A nanobody against a helical face of lumazine synthase

A binder that covers a mixed protein surface has to shield its nonpolar patches from water without stranding the charged groups beside them. The site considered here, on a bacterial 6,7-dimethyl-8-ribityllumazine synthase, poses this problem: small alanines and a methionine lie along a helix between acidic and basic side chains, with a loop and a strand nearby. All structures and binding effects described here are predicted by computation, not measured at the bench.

The target sequence is: MSRFLIVEARFYDHLNDMLVAGARAALTAAGHQVDVITVPGALEIPGAIALADGAGDYDGYVGIGVVIRGETYHFEIVAGESARGIMALTMDGIAIGNGILTVENEQQALVRADPAQKDKGGEAAKAAIALLKLRERFGA

The starting nanobody is: QVQLQESGGGLVQAGGSLRLSCAVSGITISDYIMYWYRQAPGKQRELVAIIFKNGYTSYADSAKGRFTISRDNTKNTVYLQMDNLKPEDTAVYYCNADTTRGDYWGQGTQVTVSS

Folding the sequences together gives this model.
């Protein structure tokens, strides 16, 4: 049994609820405990994970958010830099699953967030579990 | 103090139906996401159904088309209607609440489906 932290950015309450439910279900099925915190935006997710991991209370993490393309380049910065931040942390050995949806419209997000459809929240949680198991296997 | 108590389990023949209830005290169920899980002997606990705060529902593949999650906010109770039951549905069924103060579980109710 391990402790996982879900770090979420909630611009779309309903869609976030779906992603979090899928992630919680996957972690619970694997016998893990789950806490959830909310940050202002997807760009804050990697930093919040880094701060939480430095505190030492959690074994793995799931980042959750929904980023939908708008008129400006802002979408590409948020999508790209949040993913780059998470990647950097995983390369330092932090077990993180990335459940931040980066999509063109709300329908794309709904299909991916719904646990009965693509369940990207659950997939992200399973990725976090897999990384934690690899870390334990390799002695990290 | 938050409490969840499942009831309605029992022995039923394959093809039959059961309705599980989860009576909740200490929180208002419509403010939270409510879940049904199950755990068969020697297996990991698995999600069965979800009802979201806005009333939207979602189901595991094994439950789709046969099970229906619902709630009665005036009785603060969550239900799982299980139809066309199969021996594979034999498990302890758990009610679960996802709250800001913690994760709460009921004691579970046994469902046994005979062939």
């Amino acid at each position: 049994m391990s402790r996982f932290l879900i770090v979420e950015a909630r611009f779309y309450d309903h869609l976030n609820d779906m992603l979090v439910a899928g992630a919680r279900a996957a972690l619970t099925a694997a016998g893990h405990q789950v806490d959830v915190i909310t940050v202002p935006g997807a760009l804050e997710i990697p930093g919040a994970i880094a701060l939480a991991d430095g505190a030492g209370d959690y074994d793995g993490y799931v980042g959750i958010g929904v980023v939908i393309r708008g008129e400006t380049y802002h979408f590409e910065i948020v999508a790209g830099e949040s993913a780059r931040g998470i990647m950097a942390l995983t390369m330092d050995g932090i077990a993180i699953g990335n459940g931040i949806l980066t999509v063109e419209n709300e329908q794309q997000a709904l299909v991916r967030a719904d646990p009965a459809q693509k369940d990207k929240g659950g997939e992200a949680a399973k990725a976090a579990i897999a990384l934690l198991k690899l870390r334990e296997r390799f002695g990290a | 103090q938050v409490q969840l108590q499942e009831s309605g389990g029992g022995l039923v023949q394959a093809g039959g139906s059961l309705r599980l209830s989860c009576a909740v005290s200490g929180i208002t169920i419509s403010d939270y996401i409510m879940y049904w899980y199950r755990q068969a002997p020697g297996k990991q606990r698995e999600l069965v159904a979800i009802i979201f705060k806005n009333g939207y529902t979602s189901y595991a593949d094994s439950a789709k088309g046969r099970f229906t999650i619902s709630r009665d906010n005036t009785k603060n109770t969550v239900y799982l209607q299980m139809d066309n039951l199969k021996p594979e549905d034999t498990a302890v069924y758990y009610c679960n609440a996802d709250t800001t103060r913690g994760d709460y579980w009921g004691q579970g109710t046994q469902v046994t489906v005979s062939s």

Residues are numbered sequentially along each chain, not by an antibody convention. Every mutation is made in the nanobody and compared with the template, the best design up to that point.

Asn54Gln lengthens a CDR2 side chain that only grazes the target's His14. The mutant should bind the target less avidly than the template. No reliable binding geometry emerges, and so slight an original contact does not explain the loss.

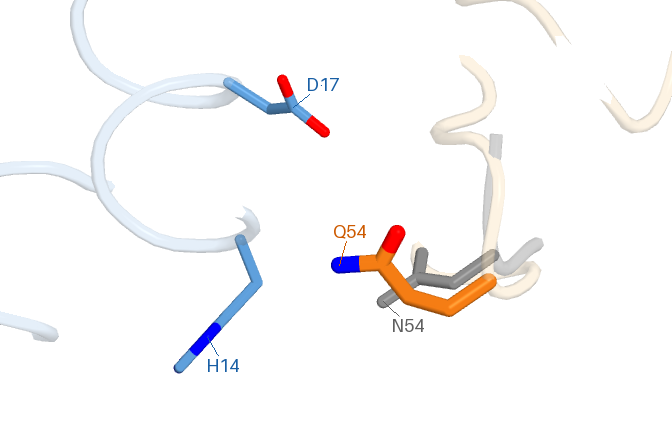
Asn54Gln near His14 and Asp17, with the old side chain in gray, the new one in orange and target residues in blue. Each close-up shows one of several predicted models, with close polar atoms joined by dashes; the discussion ignores those that don't recur across predictions.

Ile50Asp puts an acid in place of a CDR2 residue resting on the target's Pro115. Here the predicted binding verdict is strongly unfavorable. The complex cannot be modelled with confidence, perhaps because a carboxylate would give up water beside a proline ring that offers it no hydrogen bond.

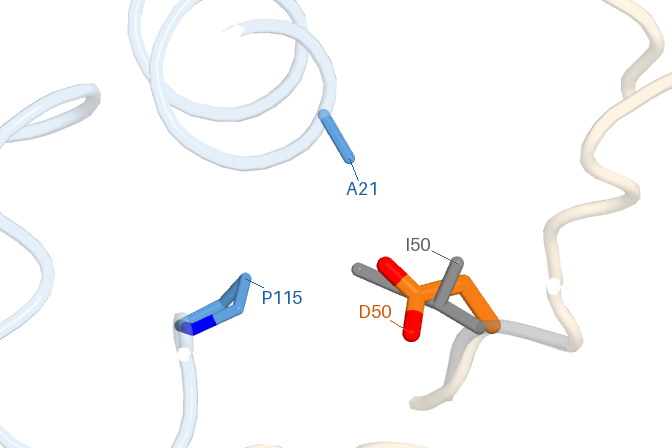
Ile50Asp laid onto the template's pose, with target Ala21 and Pro115.

Ile50Leu exchanges the same Pro115 contact residue for its isomer. What this variant is expected to do to binding is reduce it sharply. Its placement is again uncertain. Hydrophobicity alone seems insufficient, and the β-branched shape that both leucine and aspartate lack may matter.

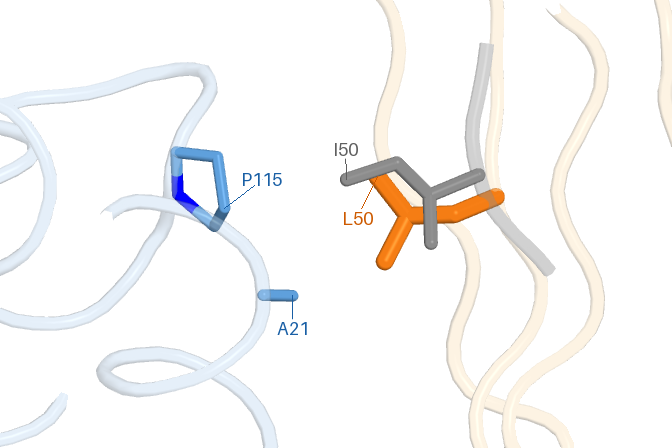
Ile50Leu beside target Ala21 and Pro115.

Phe52Glu removes a CDR2 ring that lies against the target's Asp17, Met18, Ala21 and Pro115. The mutant should bind far less avidly than the template. It finds no dependable pose, probably because it both uncovers a nonpolar patch and brings negative charge close to Asp17.

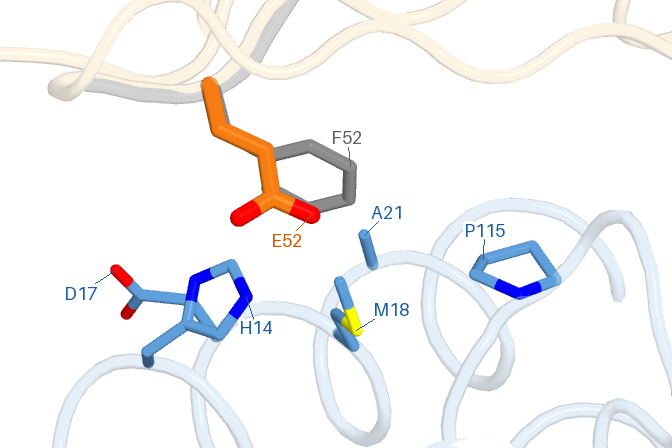
Phe52Glu laid onto the template's pose, with target Asp17, Met18, Ala21 and Pro115.

Asn54Asp adds a charge to the residue that brushes the target's His14. For this mutation, the computed verdict is strongly unfavorable. No convincing complex forms in the model. Repulsion from nearby target acids could contribute, but neutral glutamine also loses ground, so asparagine may additionally suit the shape of the CDR2 turn.

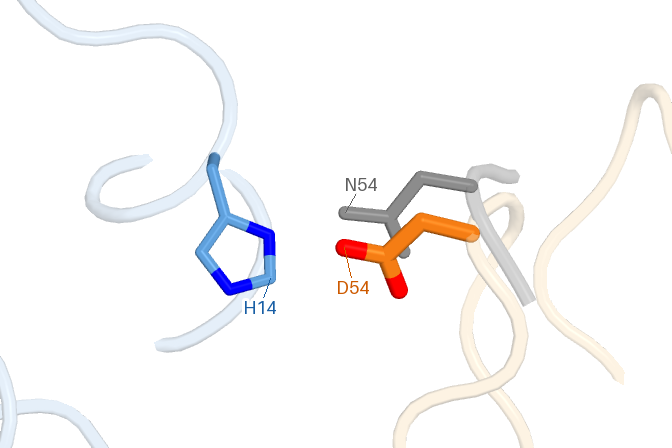
Asn54Asp beside target His14.

Asp98Tyr replaces a CDR3 residue that lies against the target's Arg24 and forms a salt bridge with it. The variant is predicted to improve binding, and it becomes the template. Tyr98 still rests on Arg24, and the nanobody's Tyr35 gains a hydrogen bond to that arginine. Meanwhile Ile50 and Phe52 slip away from target Pro115, and Trp105 from target Thr28. A broad, uncharged side chain may cover the arginine at a lower cost in desolvation, while the nanobody's Asp103 continues to supply a countercharge.

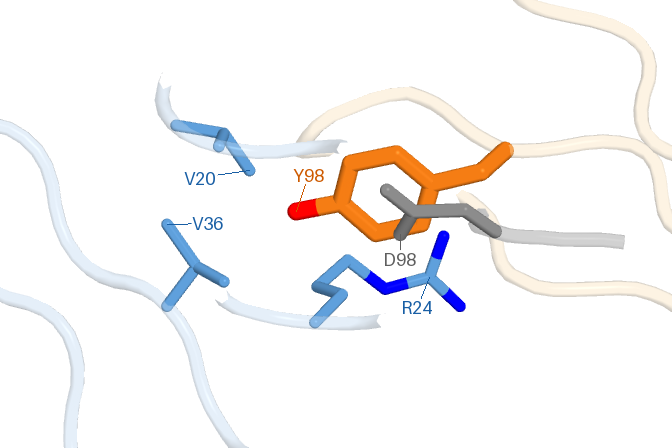
Asp98Tyr with target Val20, Arg24 and Val36.

Lys53Pro removes a CDR2 charge that sits near the target's like-charged Arg10 but now forms salt bridges with its Asp13 and Asp17. The mutant should bind less avidly than the template. Pro53 only skims Asp17. Ile50 and Trp105 recover their contacts, and Tyr98 hydrogen-bonds to the backbone of target Val36, but these gains apparently do not repay the lost ion pairs. Proline may also constrain the loop.

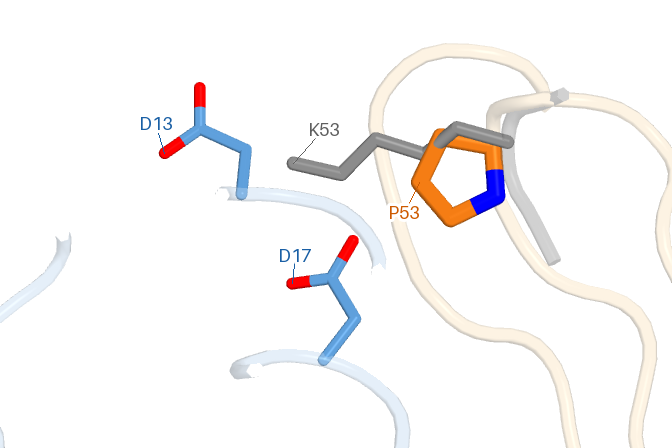
Lys53Pro with target Asp13 and Asp17.

Tyr98Glu swaps the ring lying on the target's Arg24 for an acid. Looking at this mutation, the predicted verdict is strongly unfavorable. Although a salt bridge seems possible on paper, the model yields no trustworthy pose. Like the original aspartate, glutamate may be too polar for this spot, and its extra length may aggravate the mismatch.

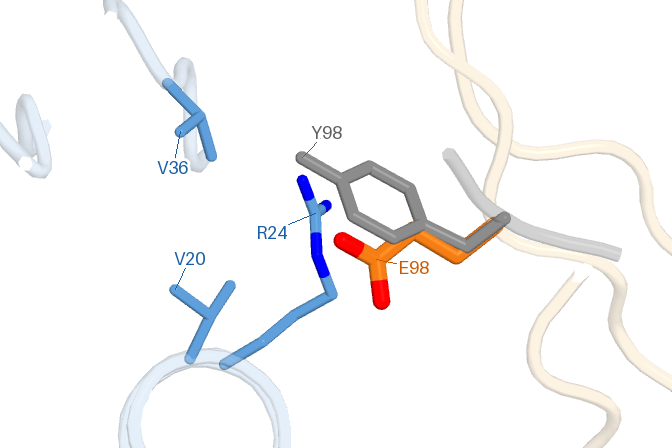
Tyr98Glu with target Val20, Arg24 and Val36.

Phe52Leu keeps a hydrophobic group where the ring covers the target's Asp17, Met18 and Ala21. Its expected effect is to weaken binding greatly. The nanobody's position becomes uncertain, which suggests that the patch needs the breadth or flatness of the ring as well as its nonpolar character.

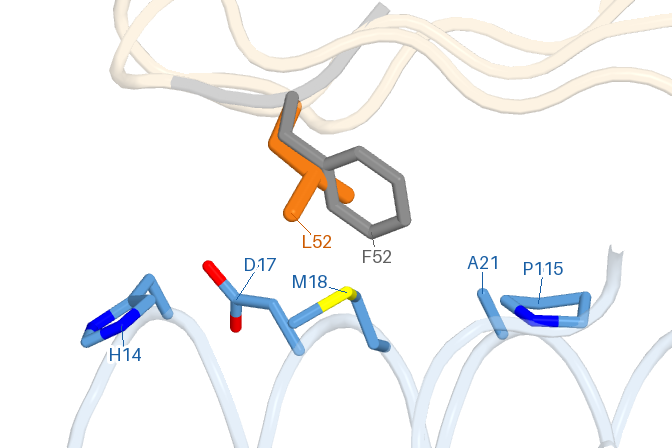
Phe52Leu with target His14, Asp17, Met18, Ala21 and Pro115.

Tyr98Gln offers the target's Arg24 a neutral amide in place of the ring. The mutant should bind much less avidly than the template. It too has no well-defined pose. Negative charge therefore cannot be the whole difficulty with glutamate, and a long, flexible side chain with a polar tip seems ill-suited here.

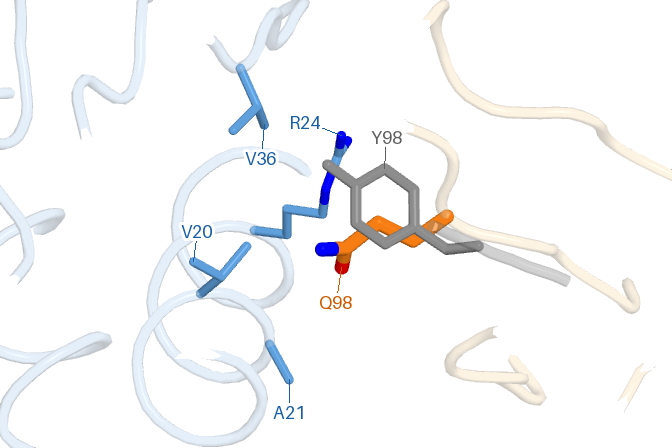
Tyr98Gln with target Val20, Ala21, Arg24 and Val36.

Phe52Pro substitutes a small, rigid ring for the one on the target's Asp17, Met18 and Ala21. The computed verdict is strongly unfavorable. No credible binding mode appears. Proline probably cannot reach across the patch, and it may distort the CDR2 backbone as well.

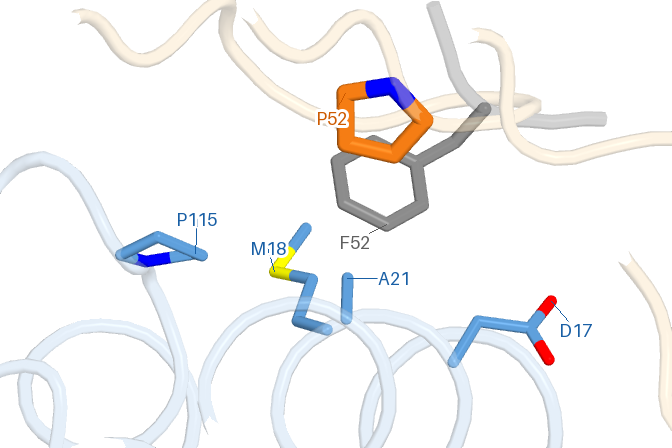
Phe52Pro with target Asp17, Met18, Ala21 and Pro115.

Tyr35Arg alters a CDR1 residue that sits on the target's Ala21 and hydrogen-bonds to its Arg24. What the variant does to predicted binding is reduce it severely. The complex is not reliably placed, plausibly because a cation now faces another cation and Ala21 loses its aromatic cover.

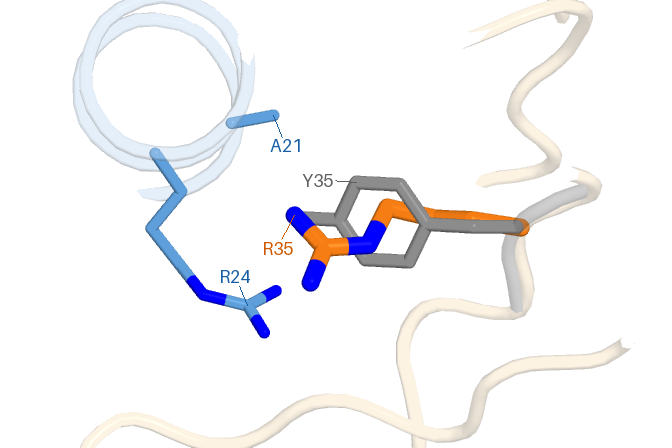
Tyr35Arg laid onto the template's pose, with target Ala21 and Arg24.

Ile33Thr shrinks a CDR1 side chain that presses on the target's Asp17. The mutant should bind more avidly than the template, and it is carried forward. Thr33 makes only glancing contact with Asp17. Ile50 returns to target Pro115 and Tyr98 hydrogen-bonds to the backbone of target Val36, while Tyr35 loses its bond to Arg24. Withdrawing hydrocarbon from a carboxylate may leave the charge better solvated and let the interface resettle.

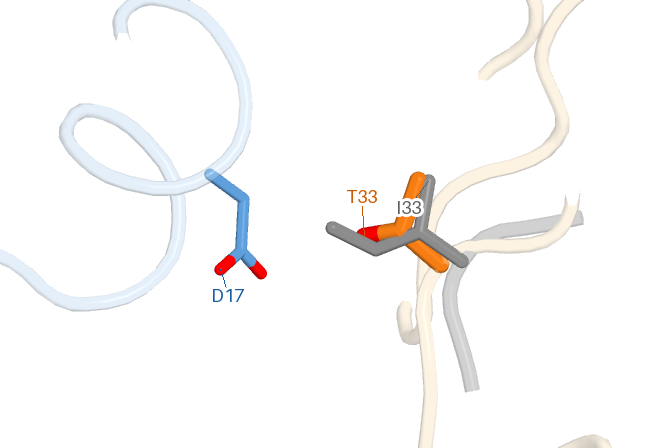
Ile33Thr beside target Asp17.

Thr99Asn changes a CDR3 residue that has no lasting contact with the target. The predicted verdict is favorable, and this mutant becomes the template. Asn99 makes no persistent contact either, but its surroundings shift. Tyr98 trades its backbone hydrogen bond for packing on target Val20, Thr100 meets target Arg10, and Tyr35 regains its bond to Arg24. The benefit is probably indirect, arising from the conformation of CDR3.

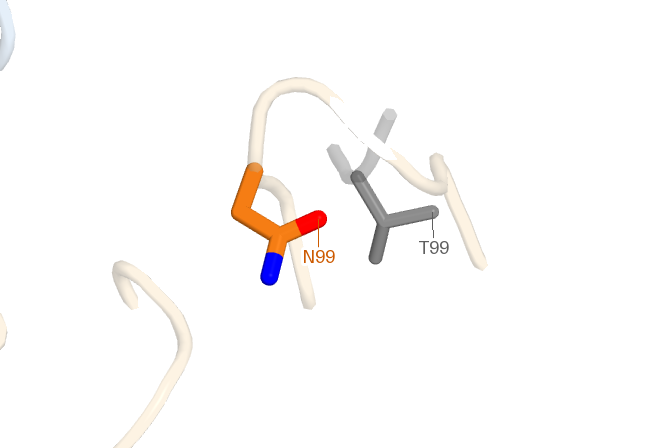
Thr99Asn, with no target residue near enough to be drawn.

Tyr56Thr shortens a CDR2 residue that lies on the target's Met18 and Asp114 and hydrogen-bonds to Asp114 and Gln117. The variant is expected to reduce binding. Thr56 merely brushes His14 and Met18, and new packing of Tyr35 on target Arg24 and Phe52 on target Pro115 does not make up the difference. Threonine keeps a hydroxyl but apparently lacks the reach to deliver it to the loop.

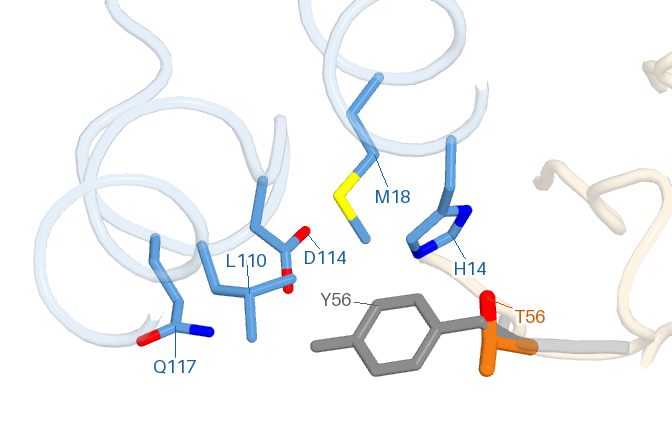
Tyr56Thr with target His14, Met18, Asp114 and Gln117.

Phe52Arg puts a cation in place of the ring on the target's Asp17, Met18 and Ala21. The mutant should bind far less avidly than the template. No secure pose results, despite the chance of pairing with Asp17. With acidic, basic and aliphatic replacements all faring badly, the aromatic surface is the likely requirement.

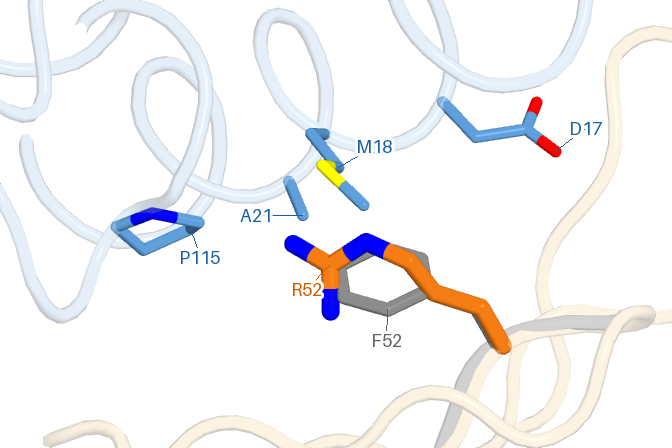
Phe52Arg laid onto the template's pose, with target Asp17, Met18, Ala21 and Pro115.

Tyr98Ala strips away a ring that now contacts the target's Val20, Arg24 and Val36. The predicted verdict is about neutral, and the template keeps its tyrosine. Ala98 still touches Arg24, and the backbone of Asn99 hydrogen-bonds to it, while Tyr35 and Asn96 lose their bonds to that arginine. Tyr37 gains packing on target Ala25 and Phe52 on target Pro115, whereas Gln44 leaves target Gly31. The ring is thus dispensable in this background. The earlier gain from tyrosine may owe more to removing aspartate than to adding an aromatic group.

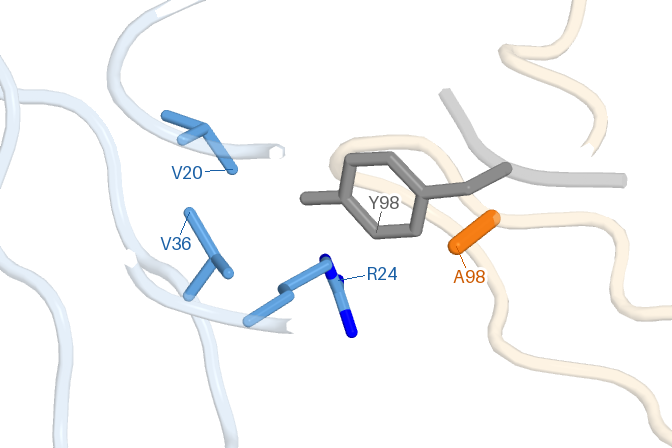
Tyr98Ala with target Val20, Arg24 and Val36.

Tyr35Arg is now made in the template carrying Thr33 and Asn99, where the tyrosine again covers the target's Ala21 and bonds to its Arg24. The variant is predicted to weaken binding drastically. As before, the model settles on no reliable complex, so the presumed conflict with Arg24 appears to persist in the new background.

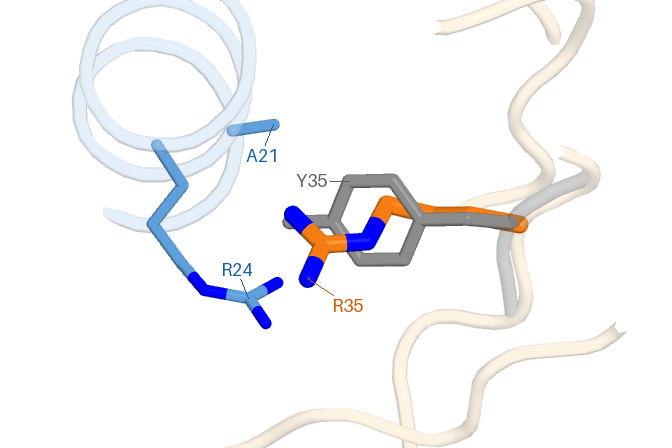
Tyr35Arg laid onto the updated template's pose, with target Ala21 and Arg24.

The best design overall combines Ile33Thr, Asp98Tyr and Thr99Asn. It has a confidently modelled interface and is predicted to bind far better than the starting nanobody.

Its sequence is: QVQLQESGGGLVQAGGSLRLSCAVSGITISDYTMYWYRQAPGKQRELVAIIFKNGYTSYADSAKGRFTISRDNTKNTVYLQMDNLKPEDTAVYYCNAYNTRGDYWGQGTQVTVSS

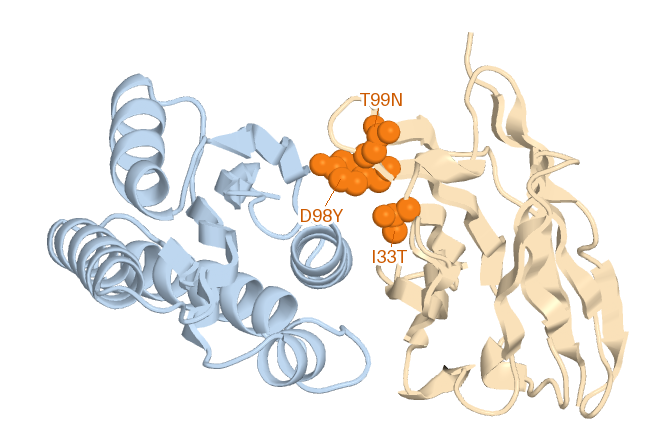
The whole final complex, with the target in pale blue, the nanobody in pale orange and the side chains that differ from the start as orange spheres.

The predictions favor a binder that covers the target's Met18 and Ala21 with aromatic rings. Phe52 tolerates none of the replacements tried, Tyr35 both covers Ala21 and hydrogen-bonds to Arg24, and Tyr56 spans the gap from Met18 to Asp114 and Gln117. Isoleucine is preferred at position 50, against target Pro115, and lysine at 53, opposite target Asp13 and Asp17. Ser58, Asn96 and Asp103 add polar contacts in the model, though their importance is untested.

Around this core, the predictions favor threonine over isoleucine at 33, asparagine at 54 and 99, and tyrosine or alanine at 98. They disfavor acids at 50, 52, 54 and 98, glutamine at 54 and 98, arginine at 35 and 52, proline at 52 and 53, and a short side chain at 56. Even leucine is a poor stand-in at 50 or 52. On this surface, fitting the nonpolar patches closely appears to count for more than offering every target charge an opposite one.